# Reading a nanobody interface on a HicA toxin, swap by swap

A helical tryptophan is the landmark of this site, which also takes in strands and loops. The target is a HicA-family addiction module toxin from the unclassified Parcubacteria group, possibly just one domain of it, and the binder is a nanobody.

Target sequence: MQPDIPSDCSQKRFLKACKKAGLIIDYYGGKGSHAKAIDPKTNQFITVQNKLHRIIIKEKIKILNAWGYIISL

Starting nanobody: QVQLQESGGGLVQAGSSLRLACAATGSIFGLSQMGWYRQAPGKQRGMVAIITIRGIARYADSVKGRFTISRDNAKNTVYLQMNSLKPEDTATYYCHALRVREVGGRAKKYDYWGQGTQVTVSS

Co-folded model of the target and the binder:
């Protein structure tokens, strides 16, 4: 079960949670300041914006849960 | 051109075992949660077992301890070992693949189903 989802979340907080869950973080300074959280098992990734609102957090977590990751923010 | 092909169904006596296999074509297997679902006549299709990309399995309560799901990523194949079969397990068993990716900032689901294999358990 996923913990309660905050109304917003910084990129730094979201990436920290992703790294703790086992994703590889790729900071992406040349393309609109989006970072990537990469699944090392498949090389699939999500993008992580500078600030994430609740709807976007839900979408990212939905994807990560489907890949088998549990995210604690 | 994604295809899922089930095999291993049949007619068996109660208490017997069967092993189902589902071979997936190519590129989606390693990106997908795999699963087995079943549907008896007059009932809705229900989850039997799923296994994540990372190999974590989950089961319906009615099959826990009797059924085991596994995946062989080198062969692009998922299995369902069914032990101590009961007449209540009689159903068409369907292989399922679920891939979820990010498209335009949103989760997009792609799911694929096999044609099903019949399992009939006589008393």
């Amino acid at each position: 079960m996923q913990p309660d989802i905050p109304s917003d979340c910084s990129q730094k907080r979201f990436l920290k949670a992703c790294k703790k869950a086992g994703l590889i973080i790729d900071y992406y300074g040349g393309k609109g300041s989006h970072a990537k959280a990469i699944d090392p098992k498949t090389n699939q990734f999500i993008t992580v914006q500078n600030k994430l609102h609740r709807i976007i957090i839900k979408e990212k977590i939905k994807i990560l849960n489907a890949w088998g990751y549990i995210i604690s923010l | 051109q994604v295809q899922l092909q089930e095999s291993g169904g049949g007619l068996v006596q109660a208490g017997s075992s069967l092993r189902l296999a589902c071979a997936a074509t190519g590129s989606i297997f390693g990106l997908s949660q795999m699963g087995w679902y079943r549907q008896a006549p007059g009932k809705q299709r229900g989850m039997v077992a799923i296994i994540t990309i990372r190999g974590i399995a989950r089961y319906a309560d009615s099959v826990k301890g009797r059924f085991t799901i596994s995946r062989d990523n080198a062969k692009n194949t998922v299995y369902l070992q069914m032990n101590s079969l009961k007449p209540e397990d009689t159903a068409t068993y369907y292989c399922h693949a679920l891939r979820v990716r990010e498209v335009g900032g949103r989760a997009k689901k792609y799911d694929y189903w096999g044609q099903g294999t019949q399992v009939t358990v006589s008393s």

All structures and outcomes here are model predictions, and none is an experimental measurement.

Numbering runs sequentially along each chain, without an antibody scheme. Swapped residues belong to the nanobody, whose binding loops are CDR1, CDR2 and CDR3, and the residues they contact belong to the target. Each candidate is built on and compared with the baseline, the best design so far.

## Arg101Asp, Gly105Glu, Ala107Gly

Problem: In CDR3, Arg101 grazes Gln44 and Ile63, and Gly105 grazes Glu59. Ala107 packs against Lys62 and Ile63, with a backbone hydrogen bond to Glu59. What do these swaps do?

Solution: The candidate ranks far lower, with no reliable pose. Glycine removes a packing methyl group and adds flexibility, which may contribute.

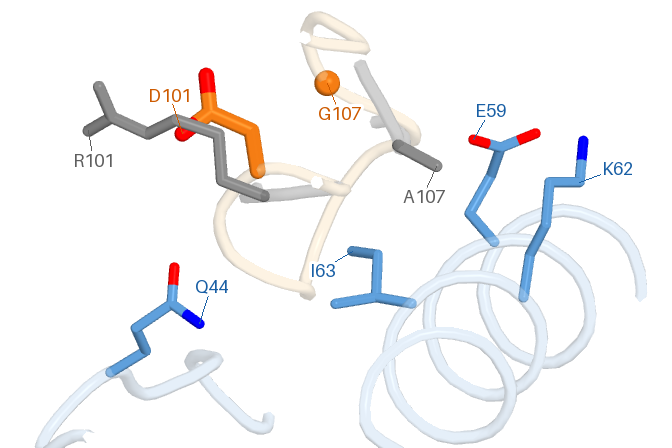
Arg101Asp and Ala107Gly overlaid on the baseline pose near Gln44, Glu59, Lys62 and Ile63, with old side chains gray, new ones orange and target residues blue. These views use one predicted model apiece and draw its polar contacts as dashes; the discussion ignores those that don't recur across predictions.

## Arg54Tyr, Arg99Ser, Ala107Val

Problem: CDR2's Arg54 rests on the target's Gly68–Tyr69 loop, CDR3's Arg99 brushes Gln44, and Ala107 lies against the helix. How does this combination fare?

Solution: Predicted affinity falls sharply, and placement is uncertain. Branched valine might crowd the helix, though no swap is isolated.

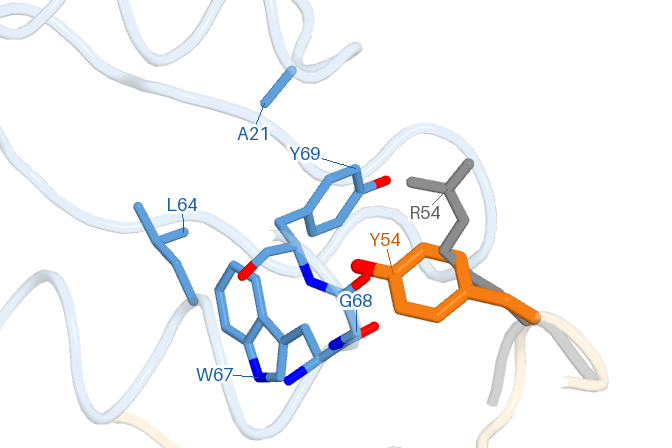
Arg54Tyr overlaid on the baseline pose near Trp67, Gly68 and Tyr69.

## Arg54Ser, Val100Phe, Arg101Lys

Problem: CDR3's Val100 packs on Ile63 and Ala66, its backbone hydrogen-bonding to Trp67. What if it grows while Arg54 leaves its loop contacts to serine and lightly engaged Arg101 becomes lysine?

Solution: The modelled interface deteriorates severely, leaving no trustworthy pose. Phenylalanine may be too bulky for valine's place.

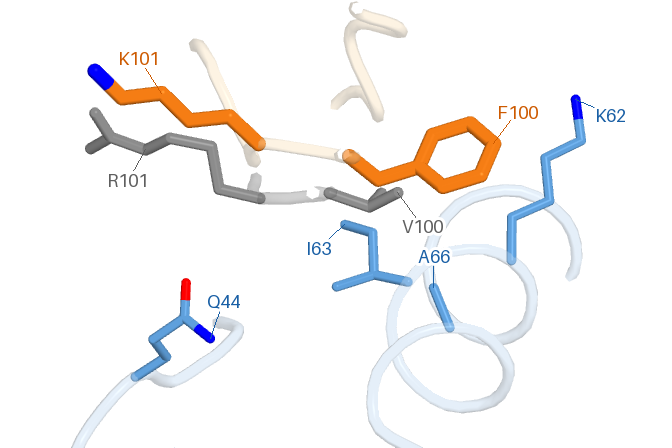
Val100Phe and Arg101Lys near Gln44, Lys62, Ile63 and Ala66.

## Ile28Thr, Leu31Ile, Ser32Pro

Problem: In CDR1, Leu31 leans on Thr42 and Gln44, while Ile28 and Ser32 have no lasting partners. What follows from changing all three?

Solution: This is a poorer predicted binder, without a dependable pose. The loop may change shape, but the cause is unresolved.

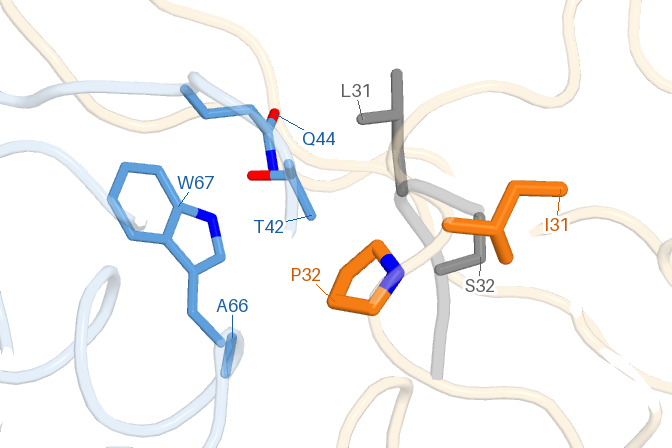
Leu31Ile and Ser32Pro overlaid on the baseline pose near Thr42, Gln44 and Trp67.

## Gln33Ile, Lys109Glu

Problem: Neither Gln33 in CDR1 nor Lys109 in CDR3 touches the target consistently. Does swapping them matter?

Solution: The pair is expected to hurt, and the pose becomes uncertain. Direct contacts do not explain why.

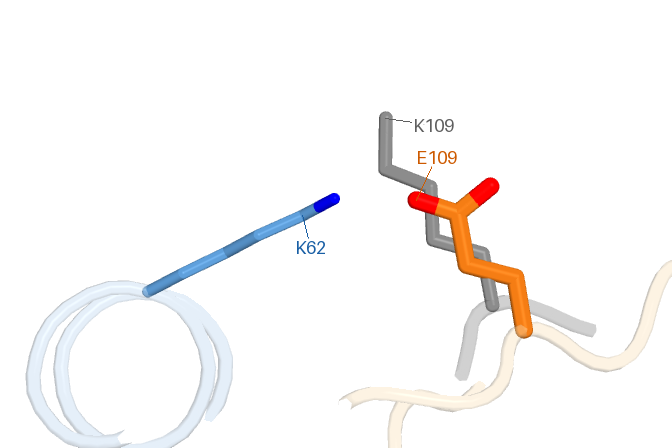
Lys109Glu near Lys62.

## Glu102Phe, Ala107His

Problem: CDR3's Glu102 packs on Ile46 and Ile63, hydrogen-bonds to Thr47 and its backbone, and forms a salt bridge with Lys60. How do rings fare here and at helix-facing Ala107?

Solution: The candidate ranks much lower and cannot be placed reliably. Phenylalanine cannot reproduce the carboxylate's polar bonds, a plausible cost.

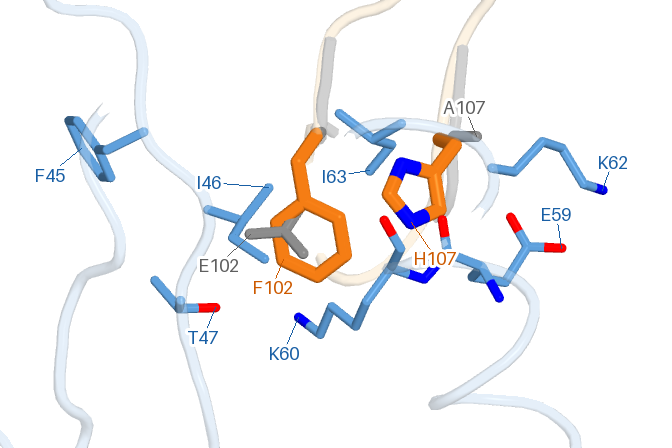
Glu102Phe and Ala107His overlaid on the baseline pose near Thr47, Glu59, Lys60 and Ile63.

## Gly105Asp, Lys109Gln

Problem: Gly105 only skims Glu59, and Lys109 has no regular partner. What happens when both swaps make CDR3 more negative?

Solution: Predicted affinity rises, and this becomes the baseline. Asp105 forms a salt bridge with Lys60, the nanobody's Arg106 now packs on Glu59, and Gln109 stays unengaged. Charge pairing probably helps, although the swaps are not separated.

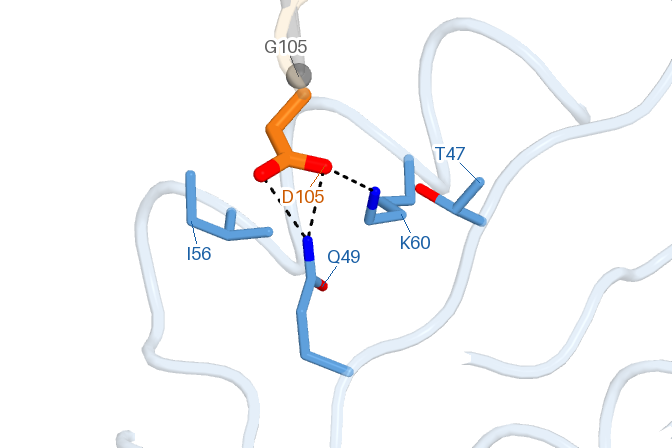
Gly105Asp near the target's Thr47, Gln49, Ile56 and Lys60.

## Arg54Val, Arg99Gly, Ala107Tyr

Problem: Arg54 now packs on Lys41 and Tyr69 and hydrogen-bonds to the latter. What if it shrinks, along with Arg99 beside Gln44, while Ala107 grows against the helix?

Solution: The result is a far poorer predicted binder with no settled pose. Tyrosine may not fit where alanine's backbone approaches Glu59.

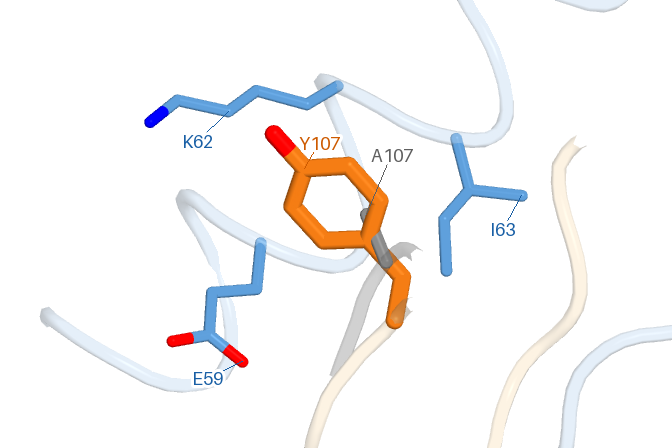
Ala107Tyr near Glu59, Lys62 and Ile63.

## Leu31Tyr, Arg54Leu, Glu102Leu

Problem: Leu31 contacts Thr42 and Gln44, Arg54 bonds to Tyr69, and Glu102 bonds to Thr47 and Lys60. How do these uncharged replacements perform?

Solution: They are expected to hurt badly, and no clear pose emerges. Leucine can pack, but cannot supply either charged side chain's hydrogen bonds.

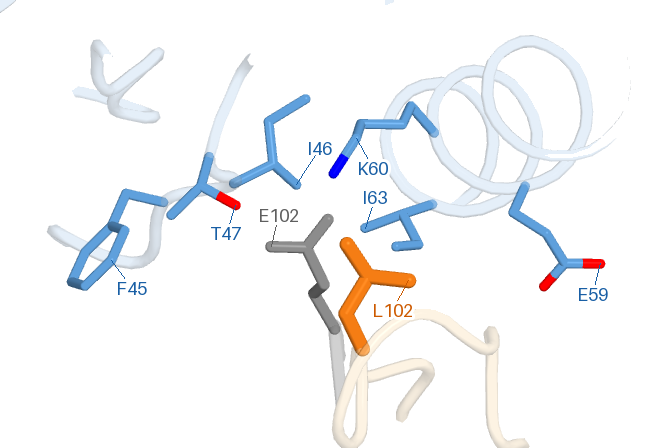
Glu102Leu overlaid on the baseline pose near Ile46, Thr47, Lys60 and Ile63.

## Arg54Ser, Arg99Gly

Problem: Arg54 reaches Lys41 and Tyr69, while Arg99 just meets Gln44. What does shortening both do?

Solution: The modelled interface deteriorates greatly. Neither replacement holds a contact, and Leu31 loses Thr42 and Gln44, although the nanobody's Ser32 gains Ala66. The effect seems to spread into CDR1.

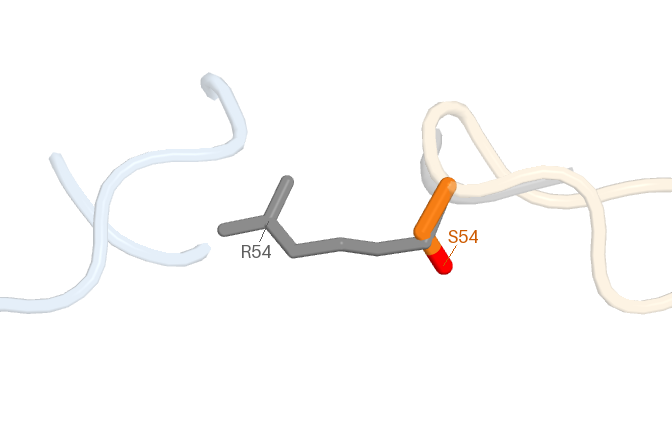
Arg54Ser with the baseline overlaid on the new pose and no target residue near enough to draw.

## Arg54His, Arg101Leu, Arg106Ser

Problem: Arg54 engages Lys41 and Tyr69, Arg101 brushes Gln44 and Ile63, and Arg106 rests on Glu59. What comes of replacing all three?

Solution: Predicted affinity falls steeply. His54 keeps the packing and hydrogen-bonds to Asp39 and Trp67's backbone, but Leu101 only grazes Ile63, and Ser106 skims Glu59 and Ile63. Weaker CDR3 contact or lost positive charge may outweigh the new bonds.

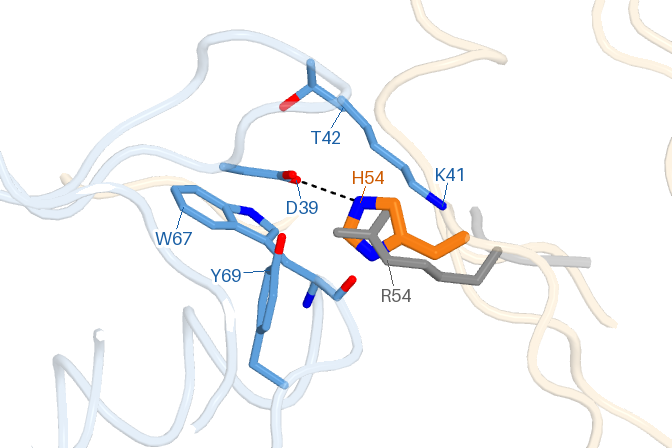
Arg54His near Asp39, Lys41, Trp67 and Tyr69.

## Gly30Ser, Ile56Val

Problem: CDR1's Gly30 lightly touches Thr42, and the nanobody's Ile56, in CDR2, has no stable partner. What do these swaps change?

Solution: The ranking is about level, so the baseline stays. Both positions remain peripheral. The nanobody's Ile53 gains Thr42 while Arg54 loses Lys41, perhaps an even trade.

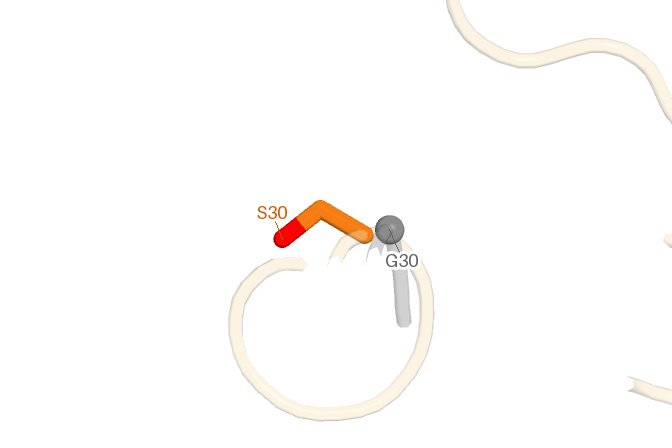
Gly30Ser, with no target residue near enough to draw.

## Leu31Ile, Glu102Thr, Ala107Val

Problem: Leu31 sits on Thr42 and Gln44, Glu102 links Thr47 and Lys60, and Ala107 meets Lys62 and Ile63. Do beta-branched side chains suit these places?

Solution: This candidate ranks far lower, its pose unresolved. Short, neutral threonine cannot replace the salt bridge, and valine may again crowd the helix.

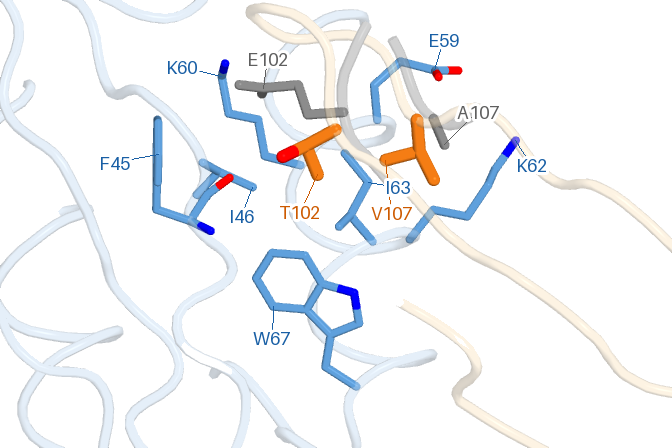
Glu102Thr and Ala107Val overlaid on the baseline pose near Ile46, Lys60, Lys62 and Ile63.

## Leu31Lys, Arg54Thr, Asp105Ser

Problem: Leu31 packs on Thr42 and Gln44, Arg54 bonds to Tyr69, and Asp105 pairs with Lys60. What is the effect of redistributing charge?

Solution: The swaps are expected to hurt greatly, and placement is unreliable. Contacts in all three loops are put at risk, so no single cause stands out.

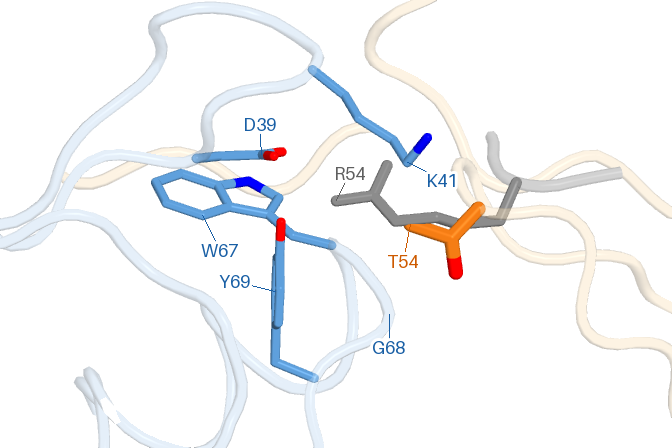
Arg54Thr near Asp39, Lys41, Trp67 and Tyr69.

## Leu31Trp, Val100Ala

Problem: What happens if Leu31 grows against Thr42 and Gln44 while Val100 shrinks against Ile63 and Ala66?

Solution: A much poorer predicted binder results, with no convincing pose. Alanine may underfill the hydrophobic patch, or tryptophan may crowd CDR1.

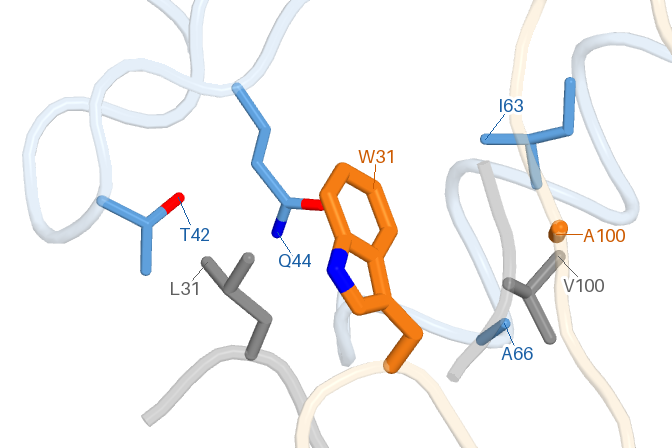
Val100Ala and Leu31Trp near Thr42, Gln44, Ile63 and Ala66.

## Leu31Arg, Arg54Val

Problem: Leu31 touches Thr42 and Gln44, and Arg54 touches Lys41 and Tyr69. How does moving the arginine from CDR2 to CDR1 fare?

Solution: Predicted affinity falls. Arg31 keeps only Gln44 and Val54 only Lys41. Losing Thr42 and Tyr69, with no replacement hydrogen bond, is the likely cost.

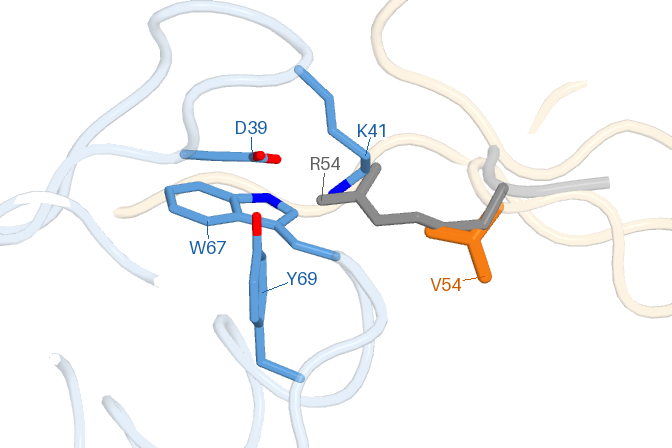
Arg54Val near Asp39, Lys41, Trp67 and Tyr69.

## Leu31Asn, Arg99Asn, Arg106Trp

Problem: Leu31 rests on Thr42 and Gln44, Arg99 skims Gln44, and Arg106 lies on Glu59. What do two amides and an aromatic ring bring?

Solution: The candidate ranks much lower. Asn31 hydrogen-bonds to Thr42 and Gln44 and packs on Thr42 and Trp67, while Trp106 covers the target's Ile55, Ile56 and Glu59. Asn99 finds no partner, and Arg54 loses Lys41. These contacts do not explain so large a drop.

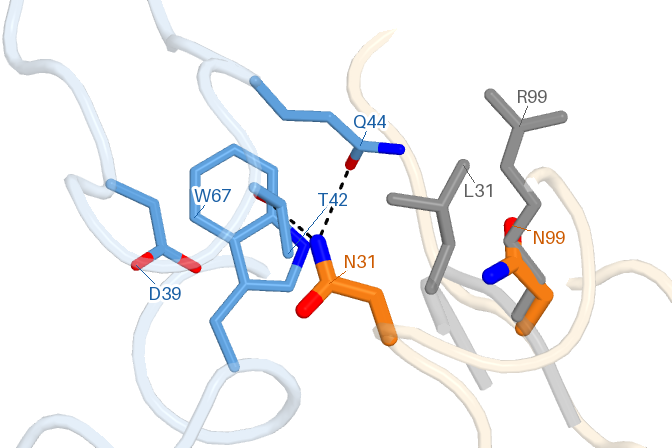
Leu31Asn and Arg99Asn near Thr42, Gln44 and Trp67.

## Leu31Ile, Ser32Pro, Arg99Asn

Problem: Leu31 packs on Thr42 and Gln44, Ser32 is unengaged, and Arg99 brushes Gln44. How do these swaps work together?

Solution: The modelled interface improves, giving a new baseline. Ile31 loses contact, but Pro32 packs on Thr42 and Trp67, and Asn99 hydrogen-bonds to Gln44. The nanobody's Phe29 gains Asn43 and Gln44, and Gly30 makes a backbone-to-backbone hydrogen bond with Thr42. Asp105 loses its salt bridge.

Proline may set CDR1 in a shape that leaves room for Asn99 to engage. Each swap has also appeared in a lower-ranked candidate, so context seems to matter.

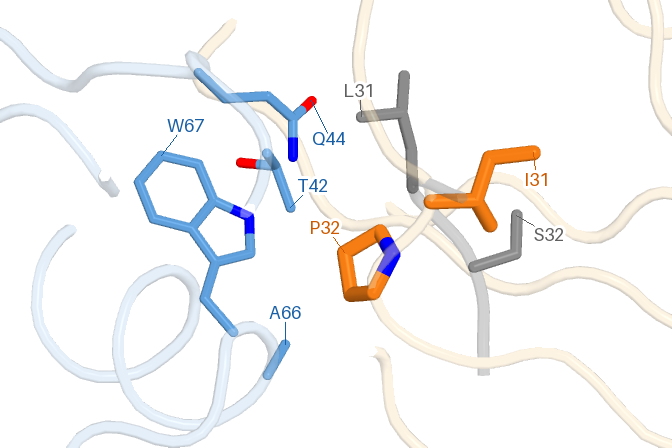
Ser32Pro and Leu31Ile near Thr42, Gln44, Ala66 and Trp67.

## Arg54Gln, Asp105His

Problem: Arg54 packs on Lys41 and Tyr69 and hydrogen-bonds to Tyr69 and Trp67's backbone. Asp105 now rests on the target's Ile56. What happens when both change?

Solution: Predicted affinity is essentially unchanged, and the baseline stands. Gln54 keeps only the Trp67 bond, while His105 packs on and hydrogen-bonds to Gln49. Gains may offset losses, so neither original charge looks indispensable.

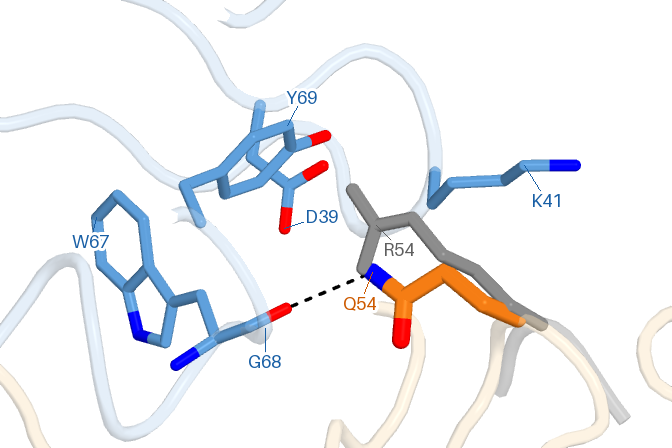
Arg54Gln near Asp39, Lys41, Trp67 and Tyr69.

## What this target wants

The best design carries Leu31Ile, Ser32Pro, Arg99Asn, Gly105Asp and Lys109Gln. It ranks far higher than the start, with moderate confidence in its predicted interface.

Final nanobody: QVQLQESGGGLVQAGSSLRLACAATGSIFGIPQMGWYRQAPGKQRGMVAIITIRGIARYADSVKGRFTISRDNAKNTVYLQMNSLKPEDTATYYCHALNVREVGDRAKQYDYWGQGTQVTVSS

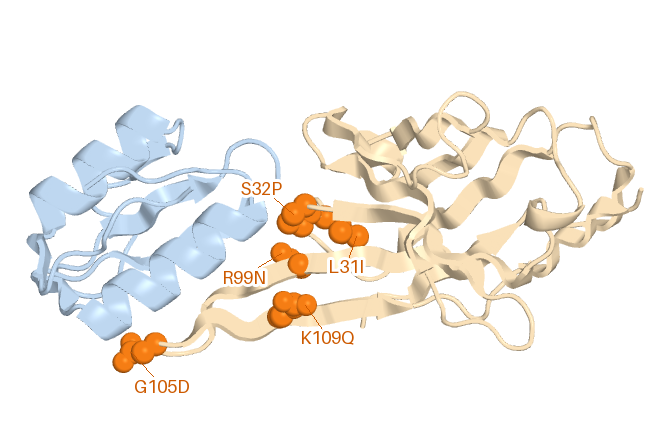
The final complex, with the target pale blue, the nanobody pale orange and changed side chains as orange spheres.

The predictions favor a CDR3 that fits closely along the target's helix: medium-sized, hydrophobic Val100 on Ile63 and Ala66, acidic Glu102 bonding to Thr47 and Lys60, and small Ala107 beside Glu59 and Lys62. Every candidate altering these positions ranks far lower, though always with accompanying swaps.

At the target's Thr42–Gln44 stretch, they favor Phe29 and Pro32 for packing, Gly30 for a backbone bond, and a short amide at 99, taken as a set. In CDR2, Ile53 packs on Lys41 and Thr42, and position 54 appears to suit a long hydrogen-bond donor reaching Trp67 or Tyr69. Position 105 accommodates aspartate or, alongside Gln54, histidine.

The predictions argue against resizing positions 100 and 107, removing the carboxylate at 102, shortening 54 to serine, threonine or valine, and assuming that extra contacts alone make a better design.